# Minibinder against a Chromatiaceae peptidase C51 domain-containing protein

Target sequence: MGLKWQCVEFARRWLVERRGLDFASVATAADIWDEVQVYRDLEDGREWLVTSHPNGSPLPPKPGDLFVYGRGYRGTGHVAVVVEVAKDRGWLAIAEQNFDNRPWPGTYARRLPLVRHTGVSGVGWWVLDAYLIGWKRAVDPGLAE

Starting binder: QEEEEFIFEFDEEKVEKLIRLLEKVARREQSHGSSKSGPFSDEYVDRLHEIQKEIEEYFEKYYDNGDDGDEIQEELEELIDEYIDFMEKVLQ

Folding the sequences together gives this model.
Amino acid sequence: MGLKWQCVEFARRWLVERRGLDFASVATAADIWDEVQVYRDLEDGREWLVTSHPNGSPLPPKPGDLFVYGRGYRGTGHVAVVVEVAKDRGWLAIAEQNFDNRPWPGTYARRLPLVRHTGVSGVGWWVLDAYLIGWKRAVDPGLAE
Amino acid sequence: QEEEEFIFEFDEEKVEKLIRLLEKVARREQSHGSSKSGPFSDEYVDRLHEIQKEIEEYFEKYYDNGDDGDEIQEELEELIDEYIDFMEKVLQ
């Protein structure tokens, strides 16, 4: 897909190939935040609840989460996949497709500072990336007991 | 005690300022009907990518290449200051 929504198709492919999960079409990447409430398991058709965790959440990012960026980013937002989290070293890595049609062969990851901070509301995890709304996480229906 | 992994402990005042800015940006990015006059220009995105490149060079230097100079903390704080300045411009 060579469209301006290449980041959404990269995230979808990652979820399909690595987790067997898919999500419904969205008009823009930013719309994932409010509109993607479930993933569909491609093997058995079950729906996995998708929870939203704003930046600063008491639950840190985990591999497989989707980072969703708001419309301040090029009017459409952006989405990336968390692929590694180094909480004790203060960073995490995301994989994404380059905007503006640059080929990005293979797996590219960039690292973002990840800060744990204890404030008045308790512990929060902050990712230093502008326009980031937060992260979306699938909950395995077998573990949602 | 030998610390083979870094846990960043920033100046508390700077961390709180960074967090307030991140919170404001996140709220603005979530808000319904966010301004059409928001900073959608390629110039802001290009500046963000420049800062992100500097952050990756920092990680490469101090984590991948094993540099352990006395400037580790100073360089990170300078990058954080640049990012704060950028976010303040975004929020204008």

None of these binders has been made or assayed, so every structure and binding effect is a prediction.

## Helix 3 and the flanks of helix 2

Step 1 is E56W in binder helix 3, where the glutamate forms a salt bridge with target R111 and hydrogen bonds to its backbone. After this change, the binder likely binds far more loosely. W56 lies against target R110, R111 and L112 without either polar link, and binder helix 4 loses contacts too. The bulky ring may disturb how the binder seats.

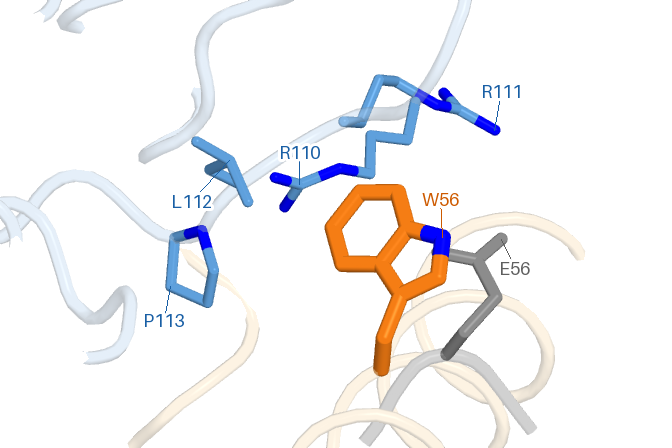
E56W beside target R110, R111, L112 and P113, with the old binder laid onto the new pose (old side chain gray, new orange, target blue). Only one of the repeated predictions is pictured each time, with dashes for its possible hydrogen bonds; only those that persist from model to model count as bonds in the text.

Step 2 combines E16M, L22A, Y63I and I80V. Binder E16 grazes target H117, L22 rests on W126 and L128, Y63 meets R89 and W91, and I80 brushes L128. There is reason to expect weaker binding. The pose shifts, M16 and A22 lose touch with the target, I63 keeps only W91, and V80 meets L128. Lost hydrophobic packing may contribute, but no single change can be blamed.

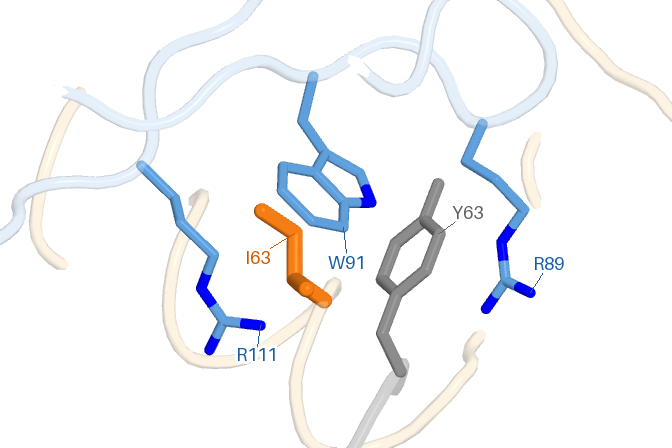
Y63I with target R89, W91 and R111.

Step 3 makes F10Y, E12M, Q30V and F59T. Binder F10 has no stable contact, E12 hydrogen bonds to target H117, Q30 touches W33 and I133, and F59 covers W91, R111, L112 and P113. Together the changes weaken predicted affinity. Y10 reaches target V115, but M12 loses the hydrogen bond, V30 keeps only I133, and T59 merely grazes W91. Removing the broad phenyl contact is one plausible cause.

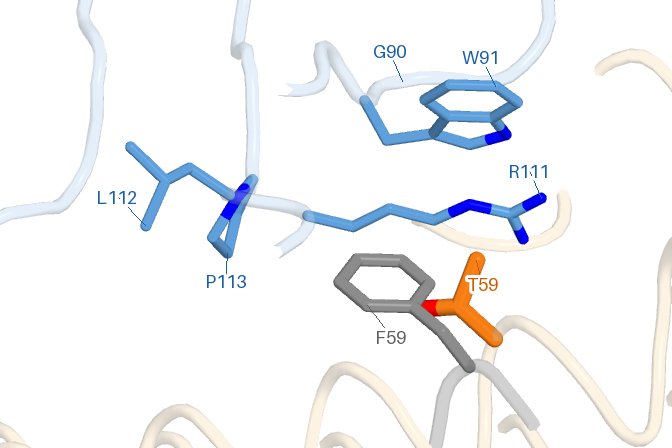
F59T with target G90, W91, R111, L112 and P113.

Step 4 is A26M in binder helix 2, where alanine hardly reaches target L132 and I133. The predicted effect is favorable for binding, and this design becomes the current lead. M26 packs against target P54 and I133, so the longer, flexible side chain probably fills nonpolar space that alanine leaves empty.

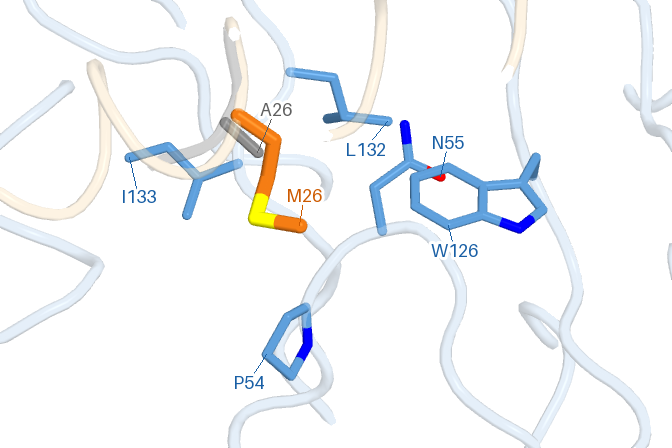
A26M with target P54, N55, W126, L132 and I133.

Step 5 is I19Y, replacing a binder helix 2 residue that sits on target H117 and W126. With this change, binding is likely to be much poorer. Y19 keeps both partners and hydrogen bonds to H117 and the backbone of target G56. However, the pose shifts and binder L22 leaves target L128, suggesting that the ring fits only by displacing the binder.

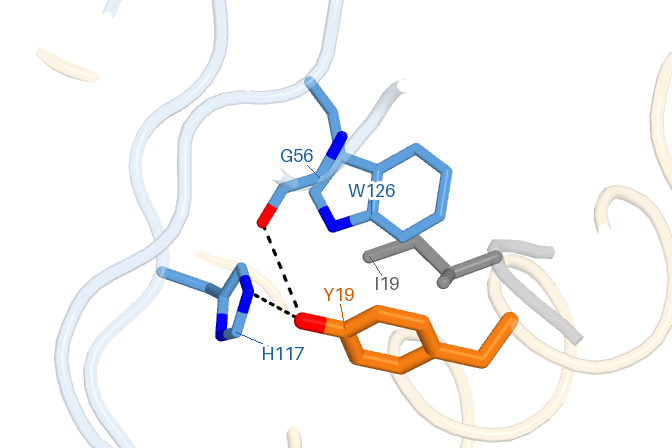
I19Y with target G56, H117 and W126, the old binder laid onto the new pose.

## Acidic residues facing target R111

Step 6 is D64E in binder helix 3, where aspartate forms a salt bridge with target R111. Afterward, the binder likely binds much less tightly. E64 holds no lasting contact, and the bridge from binder D42 to target R74 also disappears. The charge is unchanged, so the extra methylene probably puts the carboxylate out of position.

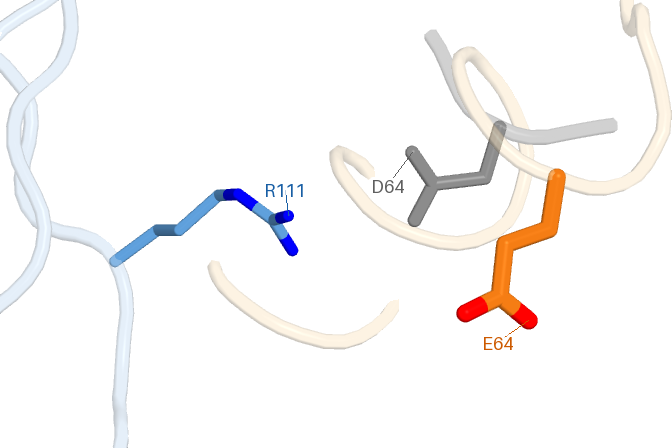
D64E with target R111.

Step 7 is E56A, removing the binder's other salt bridge to target R111 and the accompanying backbone hydrogen bond. Binding is expected to be neither stronger nor weaker, and the current lead stays. In a shifted pose, A56 touches target P113 while binder F40 gains Y73, R74 and Y131, which may compensate. Tryptophan's penalty in step 1 therefore seems to involve bulk more than lost charge.

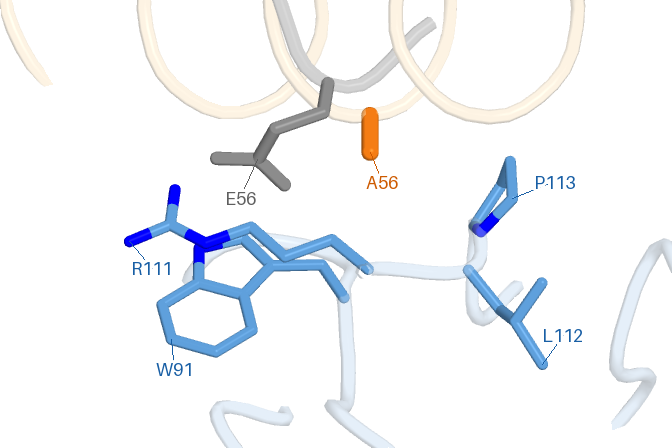
E56A with target W91, R111, L112 and P113, the old binder laid onto the new pose.

## The binder loop and the central contacts

Step 8 is F40L, in the binder loop before helix 3. In the current lead, F40 makes no consistent target contact. The change improves predicted affinity and joins A26M in the lead. L40 packs against target Y131 and forms a backbone-to-backbone hydrogen bond with G72, while binder P39 meets G75. The smaller side chain may let the two loops settle together.

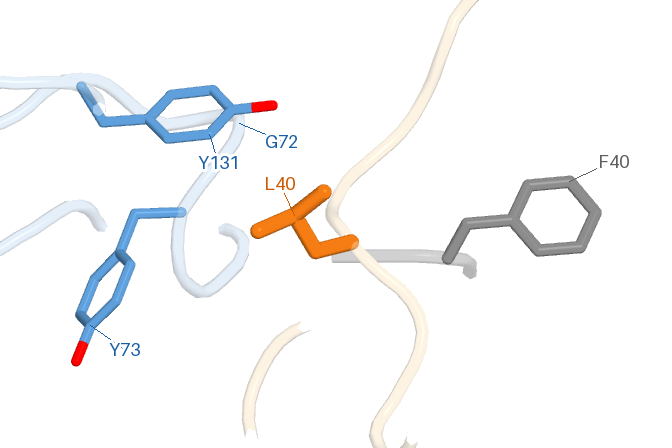
F40L with target G72, Y73 and Y131.

Step 9 is I80F in binder helix 4, where isoleucine has no stable partner on the target. The modelled effect is neutral for binding, so the change is not kept. F80 reaches target P113 and L128, but this added packing brings no evident benefit.

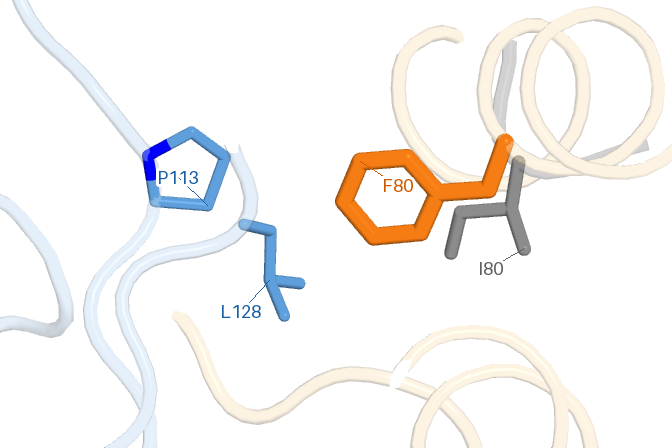
I80F with target P113 and L128.

Step 10 is E12D in binder helix 2; by now E12 has no persistent target contact. With aspartate here, binding is likely to be poorer. D12 also lacks a partner, so the contacts do not explain the result. Aspartate's lower helix propensity is one possibility.

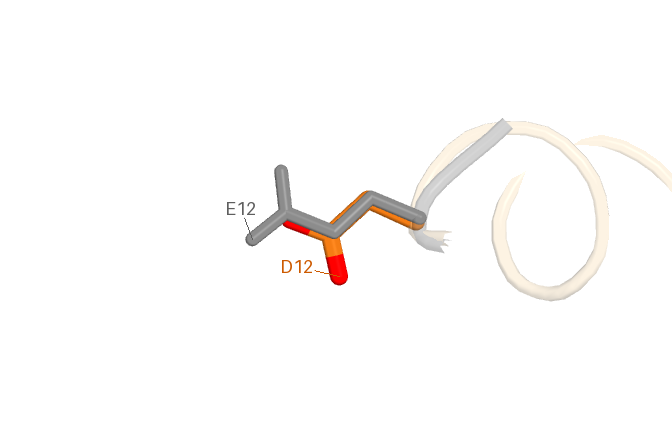
E12D, with no target residue close enough to be drawn.

Step 11 is F59W, at the binder helix 3 position that spans target W91, R111, L112 and P113. After the swap, the binder likely binds far more loosely. W59 touches target G90, W91 and P113 but gives up R111 and L112, and binder Y63 loses W91. The site seems to need phenylalanine's shape, with aromatic character alone insufficient.

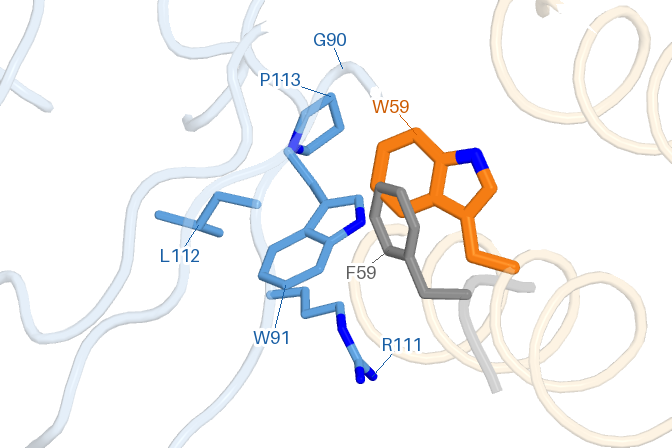
F59W with target G90, W91, R111, L112 and P113.

## Target loops around G72 and Y131, and nearby W126

Step 12 combines E23D, E29Q, P39M and Y83F. Binder E23 touches target W126, and P39 touches G75. E29 packs against G70, Y131 and I133 and hydrogen bonds to the R71 and G72 backbone, while Y83 hydrogen bonds to D129 and the A130 backbone. There is reason to expect much weaker binding. D23 keeps W126, Q29 bonds instead to the backbone of G70, G72 and Y131, and M39 and F83 disengage. Losing the tyrosine hydroxyl may matter, though it is not tested alone.

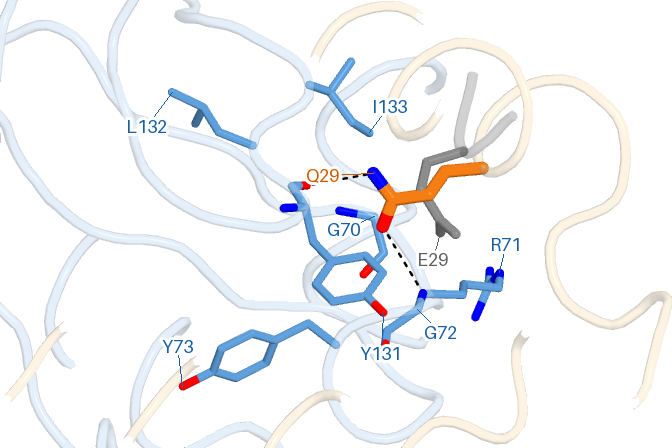
E29Q with target G70, R71, G72, Y73, Y131, L132 and I133.

Step 13 is I19V, trimming the binder side chain that rests on target H117 and W126. This lowers predicted affinity. V19 keeps both partners, so the contacts give no clear explanation. Together with I19Y, the result suggests a close size requirement that isoleucine meets.

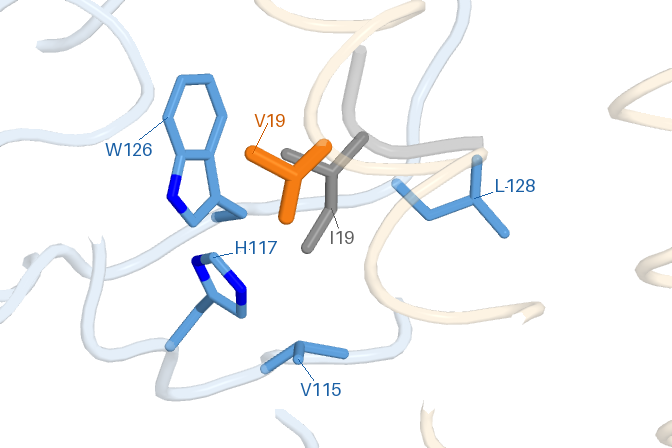
I19V with target V115, H117, W126 and L128.

## The face of helix 3

Step 14 makes H49E, Q52R, Y63I and I80F. Binder H49 packs against and hydrogen bonds to target Y73, Q52 touches R110 and hydrogen bonds to D129, Y63 rests on W91, and I80 has no firm contact. The combination is predicted to favor binding, and all four changes enter the current lead.

E49 keeps the bond to target Y73 and adds a salt bridge with R74. R52 forms a salt bridge with D129, hydrogen bonds to Y73 and the A130 backbone, and packs against F99 and R110, despite R110's like charge. I63 only grazes R111, and F80 meets L128. Charge pairing is a plausible explanation, especially as I80F alone appears neutral, but the credit belongs to the set.

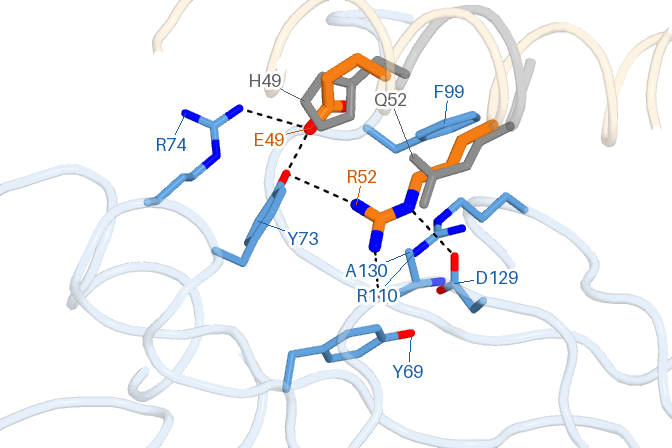
Q52R and H49E with target Y69, Y73, R74, F99, R110, D129 and A130.

Step 15 combines E2Y, P39T, F59Q and Y83T. Binder E2 has no regular partner, P39 touches target G75, F59 covers W91 and R111 through P113, and Y83 packs against A130 and bonds to its backbone. With these changes, binding is likely to be far poorer. No reliable pose emerges, so new contacts cannot be read. Removing both aromatic contacts at once may be responsible.

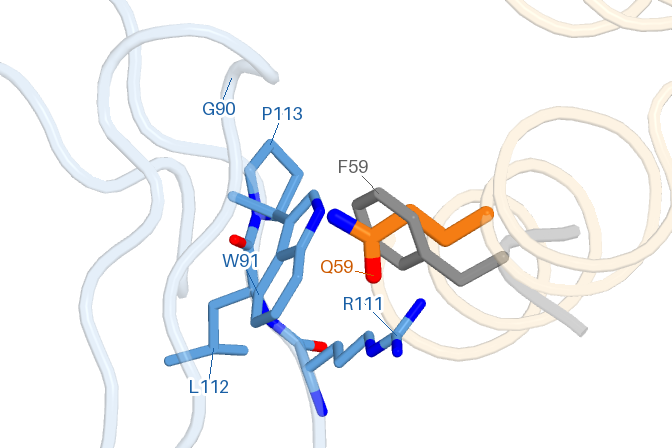
F59Q with target G90, W91, R111, L112 and P113.

Step 16 makes Q30L, K53I, E56Q and F59R. Binder Q30 touches target I133, K53 pairs with D100, E56 pairs with R111, and F59 occupies its patch beside W91. After these changes, the binder likely binds much more loosely. L30 adds target W33, but I53 disengages, Q56 loses its salt bridge while keeping the backbone bond, and R59 only bonds to the G90 backbone. Lost packing and charge pairing may both contribute.

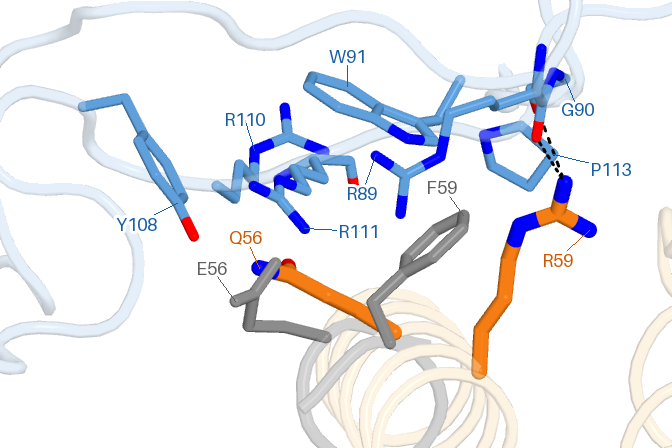
F59R and E56Q with target R89, G90, W91, Y108, R110, R111 and P113.

## The resulting complex

The best design comes from step 14 and carries A26M, F40L, H49E, Q52R, Y63I and I80F. Its modelled interface is confident, and it is predicted to bind far better than the starting binder.

Final binder: QEEEEFIFEFDEEKVEKLIRLLEKVMRREQSHGSSKSGPLSDEYVDRLEEIRKEIEEYFEKYIDNGDDGDEIQEELEELFDEYIDFMEKVLQ

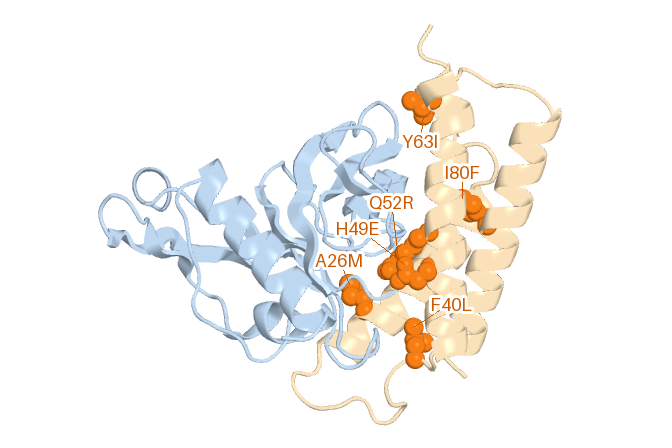
The whole final complex, with the target pale blue, the binder pale orange and side chains that differ from the start as orange spheres.

## What this target wants

The predictions favor closely fitted hydrophobic side chains on the binder: phenylalanine at 59 against target W91 and R111 through P113, isoleucine at 19 against H117 and W126, and methionine at 26 against P54 and I133. Leucine at 40 suits the target's G72 loop and Y131.

Around these, they favor complementary charges, with binder D64 facing target R111 and, as part of a combined change, E49 facing R74 and R52 facing D129. Binder L22, E29, K53 and Y83 look worth keeping, though each is changed only alongside others. Position 56 tolerates alanine, and position 80 accepts isoleucine or phenylalanine.

The predictions argue against tyrosine at binder position 19, tryptophan at 56 or 59, and probably polar residues at 59. Conservative swaps also need care, since D64E, E12D and I19V each lower predicted affinity.